# Shaping a minibinder against a SprT-like protein

The starting design is an 87-residue minibinder that lays its first strand alongside a strand of the target, a SprT-like domain-containing protein from Protostomia. Its second and third helices rest against the neighbouring surface.

Target: MQRLPSSLASPEWELIDPTPDPVALFLAYNQQFFWGKLESVIVKWSPQMTSCAGICSYEGRGGLCTISLSAPLLKLRPRKDLVETLLHEMIHAYLFVTQNNRDRDGHGPEFQKHMHRINSEAKINITIYHSFRDEVRHYQTHVWKCNGPCQHTKPFMV

Starting design: NDDDDNFVYAHPQHGSQFVFPGKEGKKLLAKGVKKMSKEQLKELIKLTEEDVKLYEAADDADDPQNKLLVRMFKVTAKVLKEELAKR

A model of the two together, with the target as the first chain:
Amino acid sequence: MQRLPSSLASPEWELIDPTPDPVALFLAYNQQFFWGKLESVIVKWSPQMTSCAGICSYEGRGGLCTISLSAPLLKLRPRKDLVETLLHEMIHAYLFVTQNNRDRDGHGPEFQKHMHRINSEAKINITIYHSFRDEVRHYQTHVWKCNGPCQHTKPFMV
Amino acid sequence: NDDDDNFVYAHPQHGSQFVFPGKEGKKLLAKGVKKMSKEQLKELIKLTEEDVKLYEAADDADDPQNKLLVRMFKVTAKVLKEELAKR
């Protein structure tokens, strides 16, 4: 009997999928969360990018949509950072492909609708804005909210 | 403007910013960076300029998607430097 963690961000995934392939994850998530609508989107590692964890770029008018993921930043971080970054960019790609980028601020109501849906379904924490300061506060919130026996378990990844 | 139909979204780590096309996107970026600390501005400028340098030196530097990213990194660095100079 095979039992997968209920959260895509669970630390148990580090044992199950220790060398995550973003193309394989993209294909699975496209089916699971995006109805297969993203088949024309390219996903790749950027071996050089360090200023961002991920970028979704769109060439315009029938052009290419590409998700670029920072190898330097994400290969040194927990798998959950790759998963949440990839899914964040996949929401942008979905809005490009299906709605031709009608939300120019990037994180308007349509982005948030899909973010909340996927966060609920996958039990993860895709966010709208992610600064170094907000990331530290986010970790502190998760650690300190579990002030009982669970605060010392590995699933909370302090 | 150049390639106004092009869009670039960045998922921030280490204080990264969204990059928007055209003059409207540059205005939105300039507004957003006002909330960054002086140290965050300096660090992101350094990282962004290094990305430009590395992308321009890479074997796929002439890939249109990579050229788009370089242009957006250059605009981002300029906006960050302008904000830093006001401090």

All structures and binding outcomes here are computed, not measured. Each trial makes one or more swaps in the reference, the best design so far. Residues belong to the binder unless marked as the target's.

## Strand 1 and helix 2

Can I order D5L+F7Y+F20L without worrying about losing binding? F7 pairs its backbone with target Y58 and rests on target F96 and R104. D5 only grazes the target, and F20 makes no lasting contact.

No, binding is predicted to drop sharply. The pose shifts, and Y7 loses the pairing and merely brushes target C56, Y58 and F96. Its added hydroxyl may fit poorly, though the other swaps could be responsible.

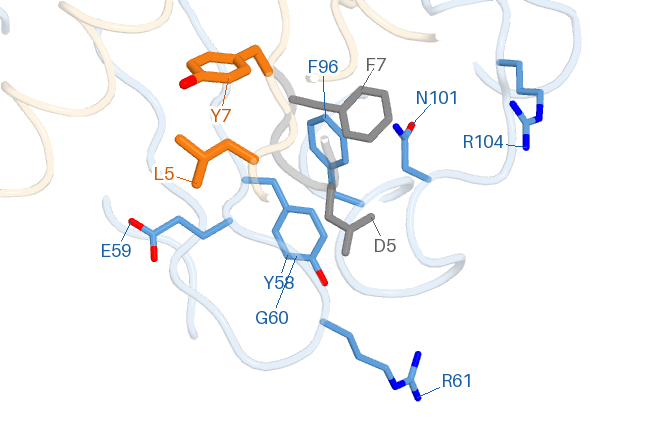
F7Y and D5L near target Y58, R61, F96 and R104, with old side chains gray, new ones orange and target residues blue. Dashes in these pictures mark polar contacts in a single prediction; the text counts only contacts that most of the models share.

What does A10R+P12S+L44A+D51E do to binding? A10 touches target C52, P12 target Y129 and L44 target S51, while D51 hydrogen-bonds to target T50 and S51.

It severely impairs predicted binding, and no reliable pose emerges. Arginine may crowd the strand, or the longer glutamate may overshoot aspartate's partners, but the effects cannot be separated.

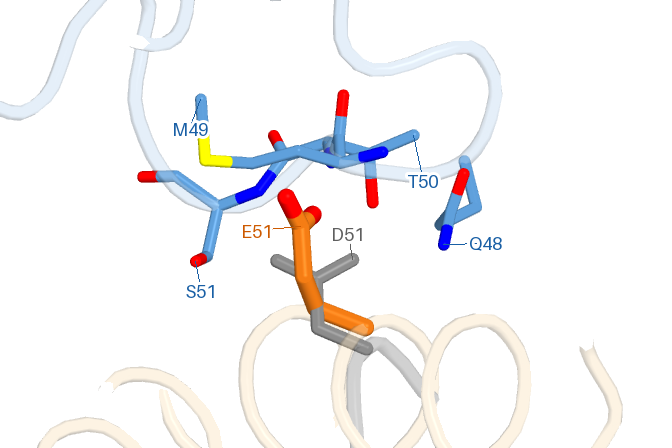
D51E, overlaid on the earlier pose, beside target M49, T50 and S51.

Would D4L+L47N+Y55E be preferred over the reference? D4 has no steady partner, L47 leans on target S51, and Y55 hydrogen-bonds to target S46 while covering target Q48 and M49.

No, the reference is expected to bind far better. The variant finds no trustworthy placement, perhaps because two large packing residues on helix 2 turn more polar at once.

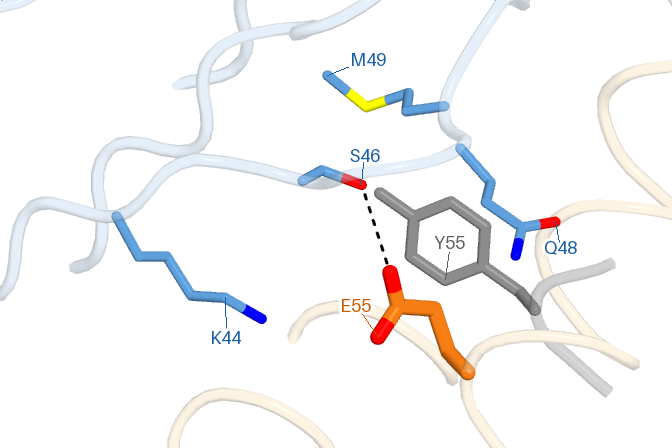
Y55E near target K44, S46, Q48 and M49.

How does V8A+H11Y+L54M+Q65M affect the favourability of binding? H11 pairs with target G54 and nestles against target T85, H88 and H130. V8 skims the target strand, L54 meets target Q48, and Q65 hydrogen-bonds to target S57 and L64.

Computed favourability falls steeply. Y11 still pairs and reaches target T127, but loses the backbone bond to target E89. M65 trades hydrogen bonds for packing, A8 touches target S57, and M54 stays on target Q48. The lost polar bonds may outweigh the gains.

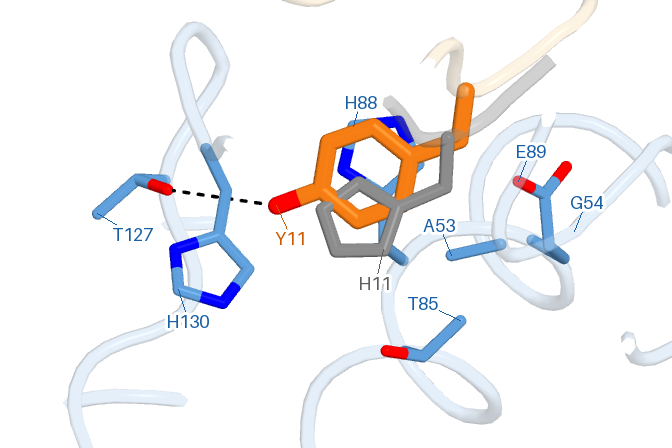
H11Y among target G54, H88, E89, T127 and H130.

## The ends of strand 1 and helix 3

Is F7W+Q13I+Q65L+L69Y safe to order? F7 lies on target F96 and R104, Q13 on target L73 and L69 on target I55, while Q65 hydrogen-bonds to target S57 and L64.

Yes, binding should improve in the model, and this becomes the reference. W7 extends to target R102, I13 adds a backbone bond to target S51, and Y69 spreads over target I55, S57 and S68, hydrogen-bonding to the last. L65 keeps only packing on target T66. Larger rings and longer backbone pairing plausibly help, though no swap can claim the credit alone.

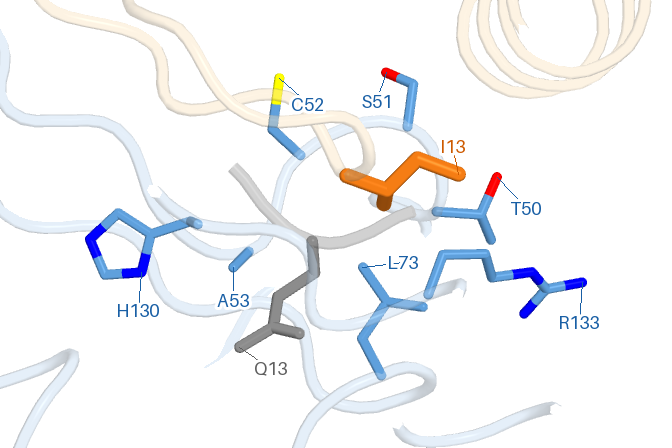
Q13I beside target S51, L73 and R133.

What effect does K78E have on binding? K78 sits on helix 3 with no lasting target contact.

It leaves predicted binding about unchanged and is not kept. E78 also stays clear of the target, which probably explains why reversing the charge matters so little.

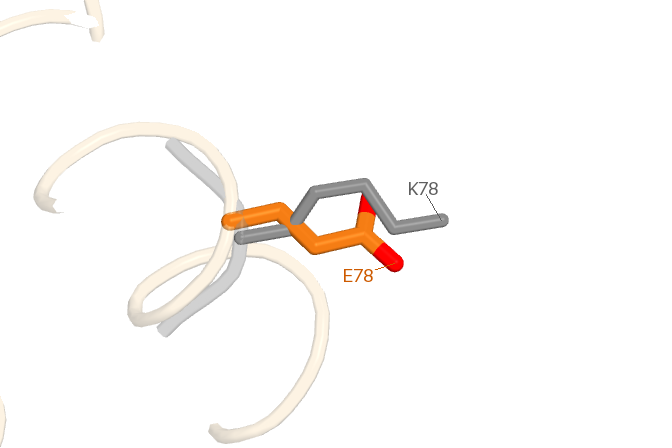
K78E, with no target residue close enough to draw.

Would I13F engage the target better than the reference? I13 bonds to the backbone of target S51 and touches target L73 and R133.

No, the reference is predicted to bind better. F13 reaches target C52 and F132 but gives up the backbone bond. The pose shifts, and W7 loses its pairing with target Y58 and its hold on target F96. The ring seems too bulky to fit without displacing the strand.

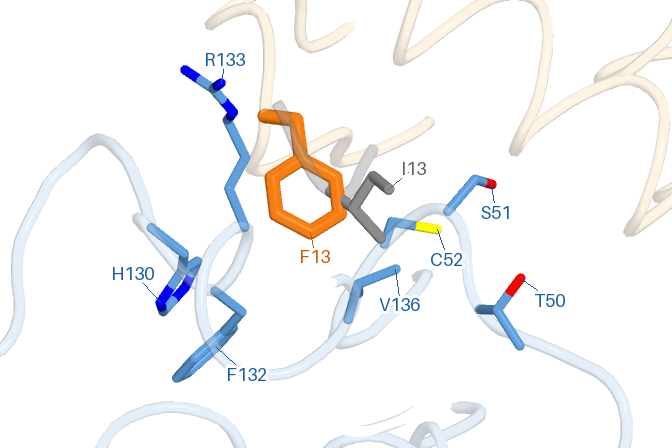
I13F near target S51, C52, F132 and R133.

How does the favourability of binding respond to N6T+P12T+L65F? N6 and P12 only brush the target, and L65 rests on target T66.

It goes down in the model. T6 meets target E59, F65 adds target L64, and T12 remains peripheral. Elsewhere, W7 leaves target R104 and H11 loses a hydrogen bond to target G54, so gains at the rim may come at the strand's expense.

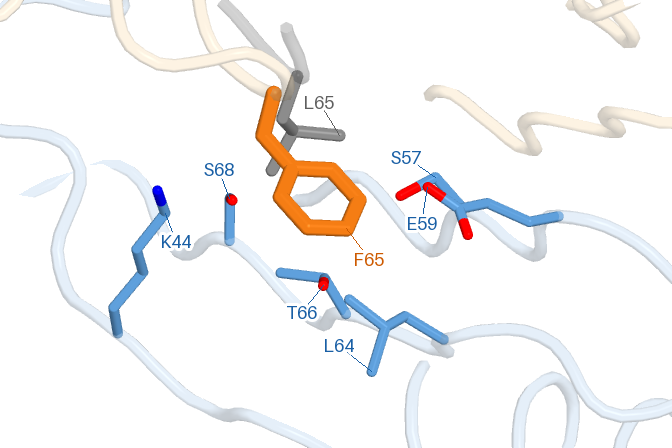
L65F near target S57, L64 and T66.

## Around position 55

Can I order I13K+Y55G+A58I+Y69K and keep binding? I13 bonds to target S51, Y55 to target S46 and Y69 to target S68, while A58 grazes target Q48.

No, a large loss is predicted, with no dependable pose. Two aromatic contacts disappear, lysines bring charge to packing positions, and glycine may loosen helix 2. Any of these could contribute.

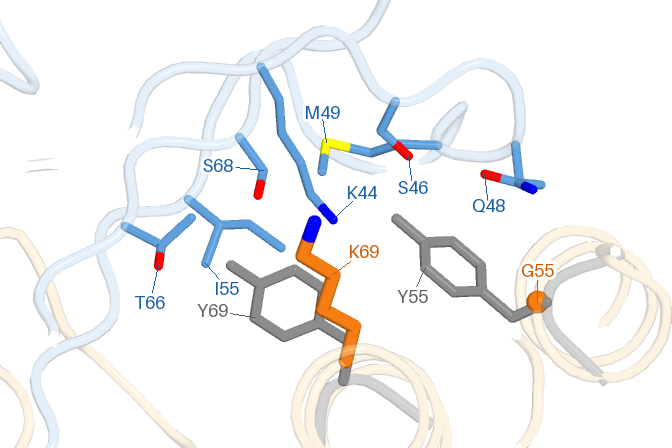
Y69K and Y55G, overlaid on the earlier pose, near target S46, Q48, I55 and S68.

What happens to binding with L54F+Y55H+L65F? L54 touches target Q48, Y55 spans target S46, Q48 and M49, and L65 meets target T66.

Modelled binding weakens greatly. F54 and F65 both touch more of the target, yet H55 hardly reaches target S46, and D51 stops packing on target T50. The new rings may disturb how the helices sit.

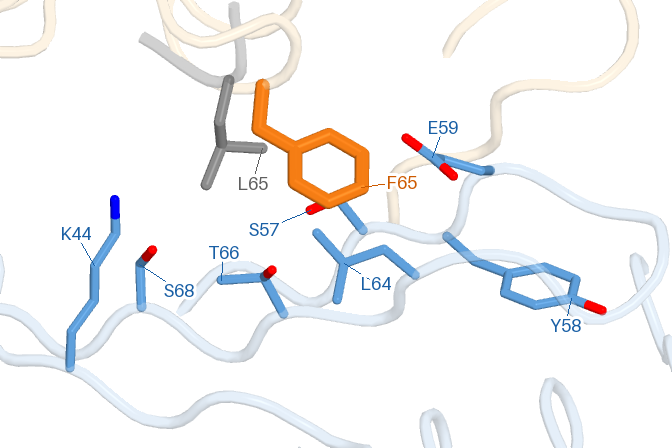
L65F among target S57, E59, L64 and T66.

## Strand 2 and the periphery

Would P21A+E50R+K78E be favoured over the reference? P21 grazes target R104, while E50 and K78 have no steady target partner.

Yes, it is predicted to bind better and becomes the reference. None of the new residues holds on to the target, and Y55 even loses target M49, so contacts do not explain the gain. Since K78E alone changes little, the other swaps or the combination probably matter.

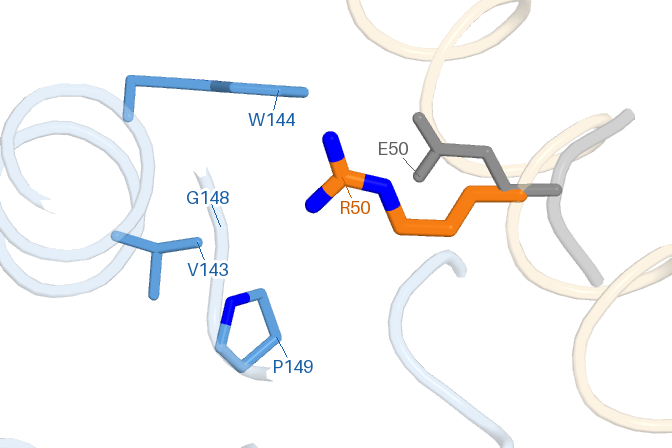
E50R with target V143, W144, G148 and P149.

How is the favourability of binding affected by F18L? F18, on strand 2, makes no lasting target contact.

Computed favourability goes up, and F18L joins the reference. L18 does not touch the target either, but backbone bonds appear from I13 to target F132 and from G15 to target H130. The smaller side chain may let the preceding loop settle against the target.

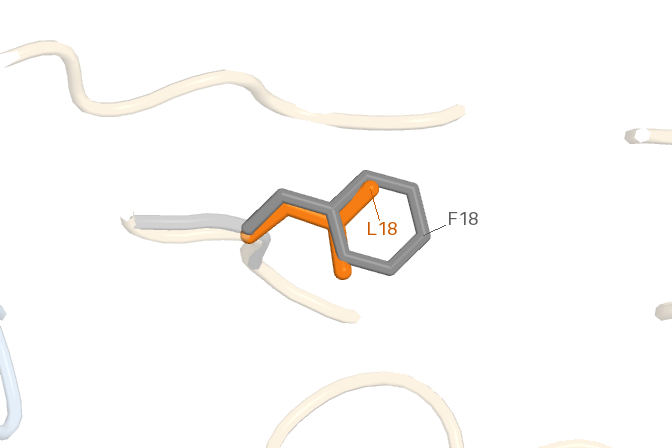
F18L, with no target residue near enough to show.

## The strand, its loop and the helix 2 contacts

Could I order W7L+V8Y+G15I+D60Y without risking binding? W7 covers target F96 and R102 through R104, V8 touches target S57, G15 pairs with target H130, and D60 skims target Q48.

No, predicted binding drops sharply, and the model cannot place the binder with confidence. Leucine offers less surface than tryptophan, and branched isoleucine may not suit a loop shaped around glycine, though neither is tested alone.

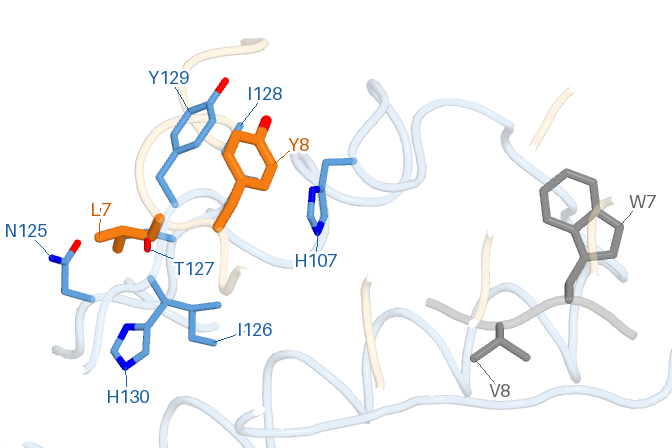
W7L and V8Y, overlaid on the earlier pose, with target H107, I128, Y129 and H130.

What does Q17Y+R50E+D51Q do to binding? Q17 hydrogen-bonds to target H92, D105 and H107, D51 bonds to target T50 and S51, and R50 has no steady partner.

It strongly impairs predicted binding. Y17 loses its bonds to both histidines. Q51 keeps aspartate's partners, but L44 and L47 leave target S51, suggesting that the longer side chain displaces helix 2. E50 touches nothing steadily, although it undoes part of an earlier favourable set.

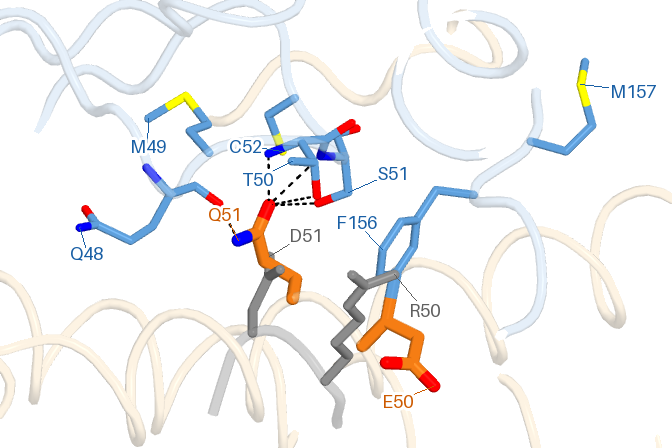
D51Q and R50E with target Q48, M49, T50 and S51.

Would I13L+L47I+D60Q be preferred for engaging the target? I13 pairs with target S51 and F132, L47 rests on target S51, and D60 barely reaches target Q48.

No, the reference is expected to bind much better. I47 keeps its contact and Q60 has none. L13 bonds to target R133 but loses both earlier backbone bonds, while G15 parts from target H130 and H11 from target H92. The loop may depend on isoleucine's branching close to the backbone.

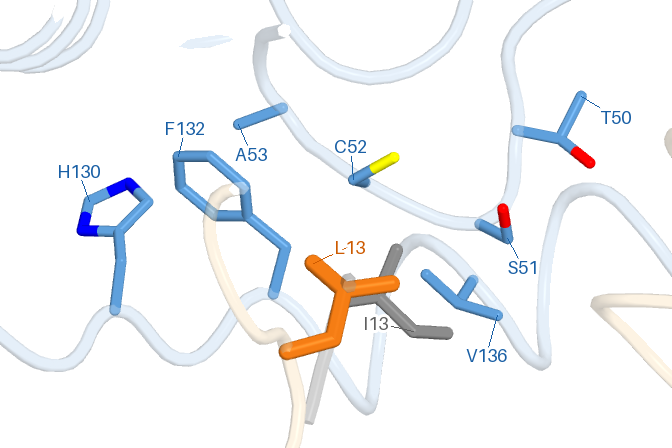
I13L near target S51, C52, H130 and F132.

## Position 65 and the rim

How does N6K+Y55S+L65P change the favourability of binding? N6 brushes target E59, Y55 contacts target S46 and Q48, and L65 lies on target T66.

It is about the same in the model, and the reference stays. S55 loses contact, but K6 forms a salt bridge with target E59, P65 touches target L64 and T66, and R50 bonds to target Q48 and T50. These gains may offset the missing tyrosine.

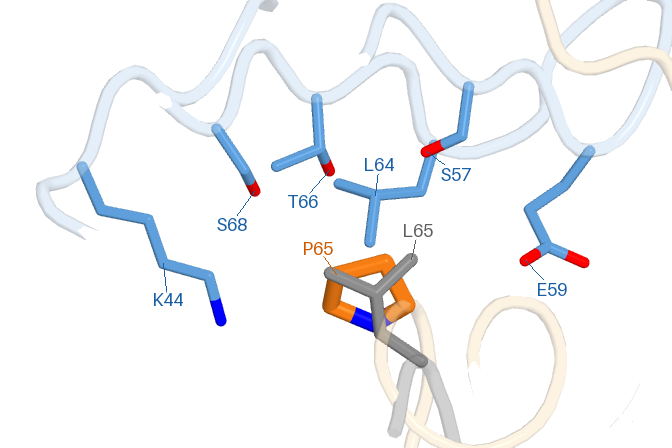
L65P near target S57, L64 and T66.

Can I order L65N without worrying about binding? L65 touches only target T66.

Yes, predicted binding holds steady, though the swap is not adopted. N65 keeps that contact and hydrogen-bonds to target K44 and S57. The new bonds may just repay the cost of taking an amide out of water.

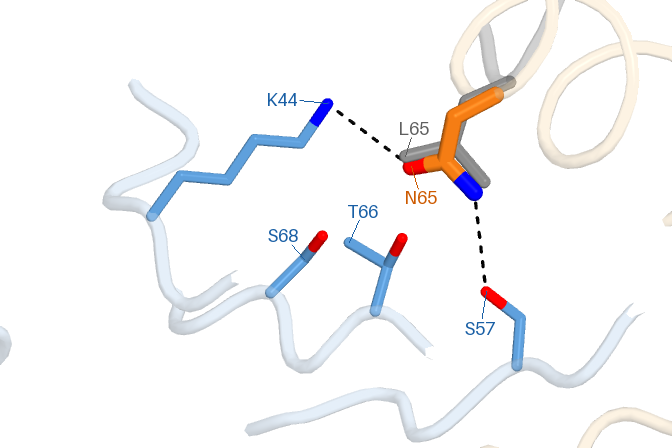
L65N with target K44, S57, T66 and S68.

## The whole interface

The best design carries F7W+Q13I+F18L+P21A+E50R+Q65L+L69Y+K78E. It is predicted to bind far better than the start, with a confidently modelled interface.

Final design: NDDDDNWVYAHPIHGSQLVFAGKEGKKLLAKGVKKMSKEQLKELIKLTERDVKLYEAADDADDPLNKLYVRMFKVTAEVLKEELAKR

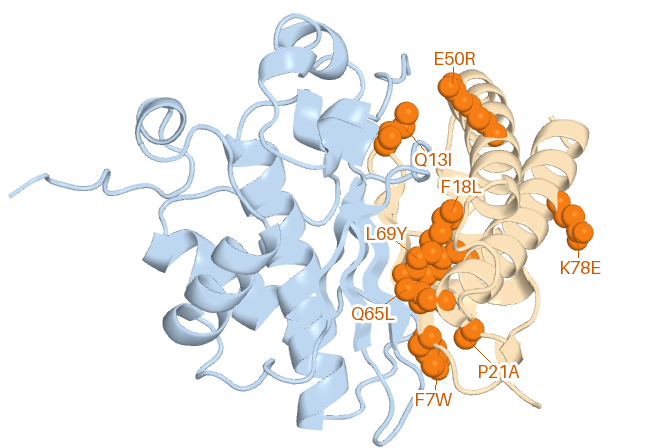
The final complex, with the target pale blue, the binder pale orange and side chains that differ from the start as orange spheres.

The predictions favour a strand whose positions 7, 9 and 11 pair with target Y58, C56 and G54. Large aromatics at 7 and 9 cover target F96, and H11 hydrogen-bonds to target H88, E89 and H92. In the following loop, the favoured residues are isoleucine at 13, glycine at 15 and glutamine at 17, with leucine at 18 apparently helping indirectly.

On the helices, the models favour a short aspartate at 51 for target T50 and S51, leucines at 44 and 47 beside it, and tyrosine at 69 over target I55 and S68. Much of this evidence comes from grouped swaps. Y55 contributes contacts but can be replaced when other changes accompany it, and position 65 accepts leucine or asparagine.

The predictions argue against phenylalanine at 13 and, less conclusively, against longer side chains at 51 or phenylalanine at 65. Above all, they disfavour extra packing that costs the strand and loop their backbone hydrogen bonds.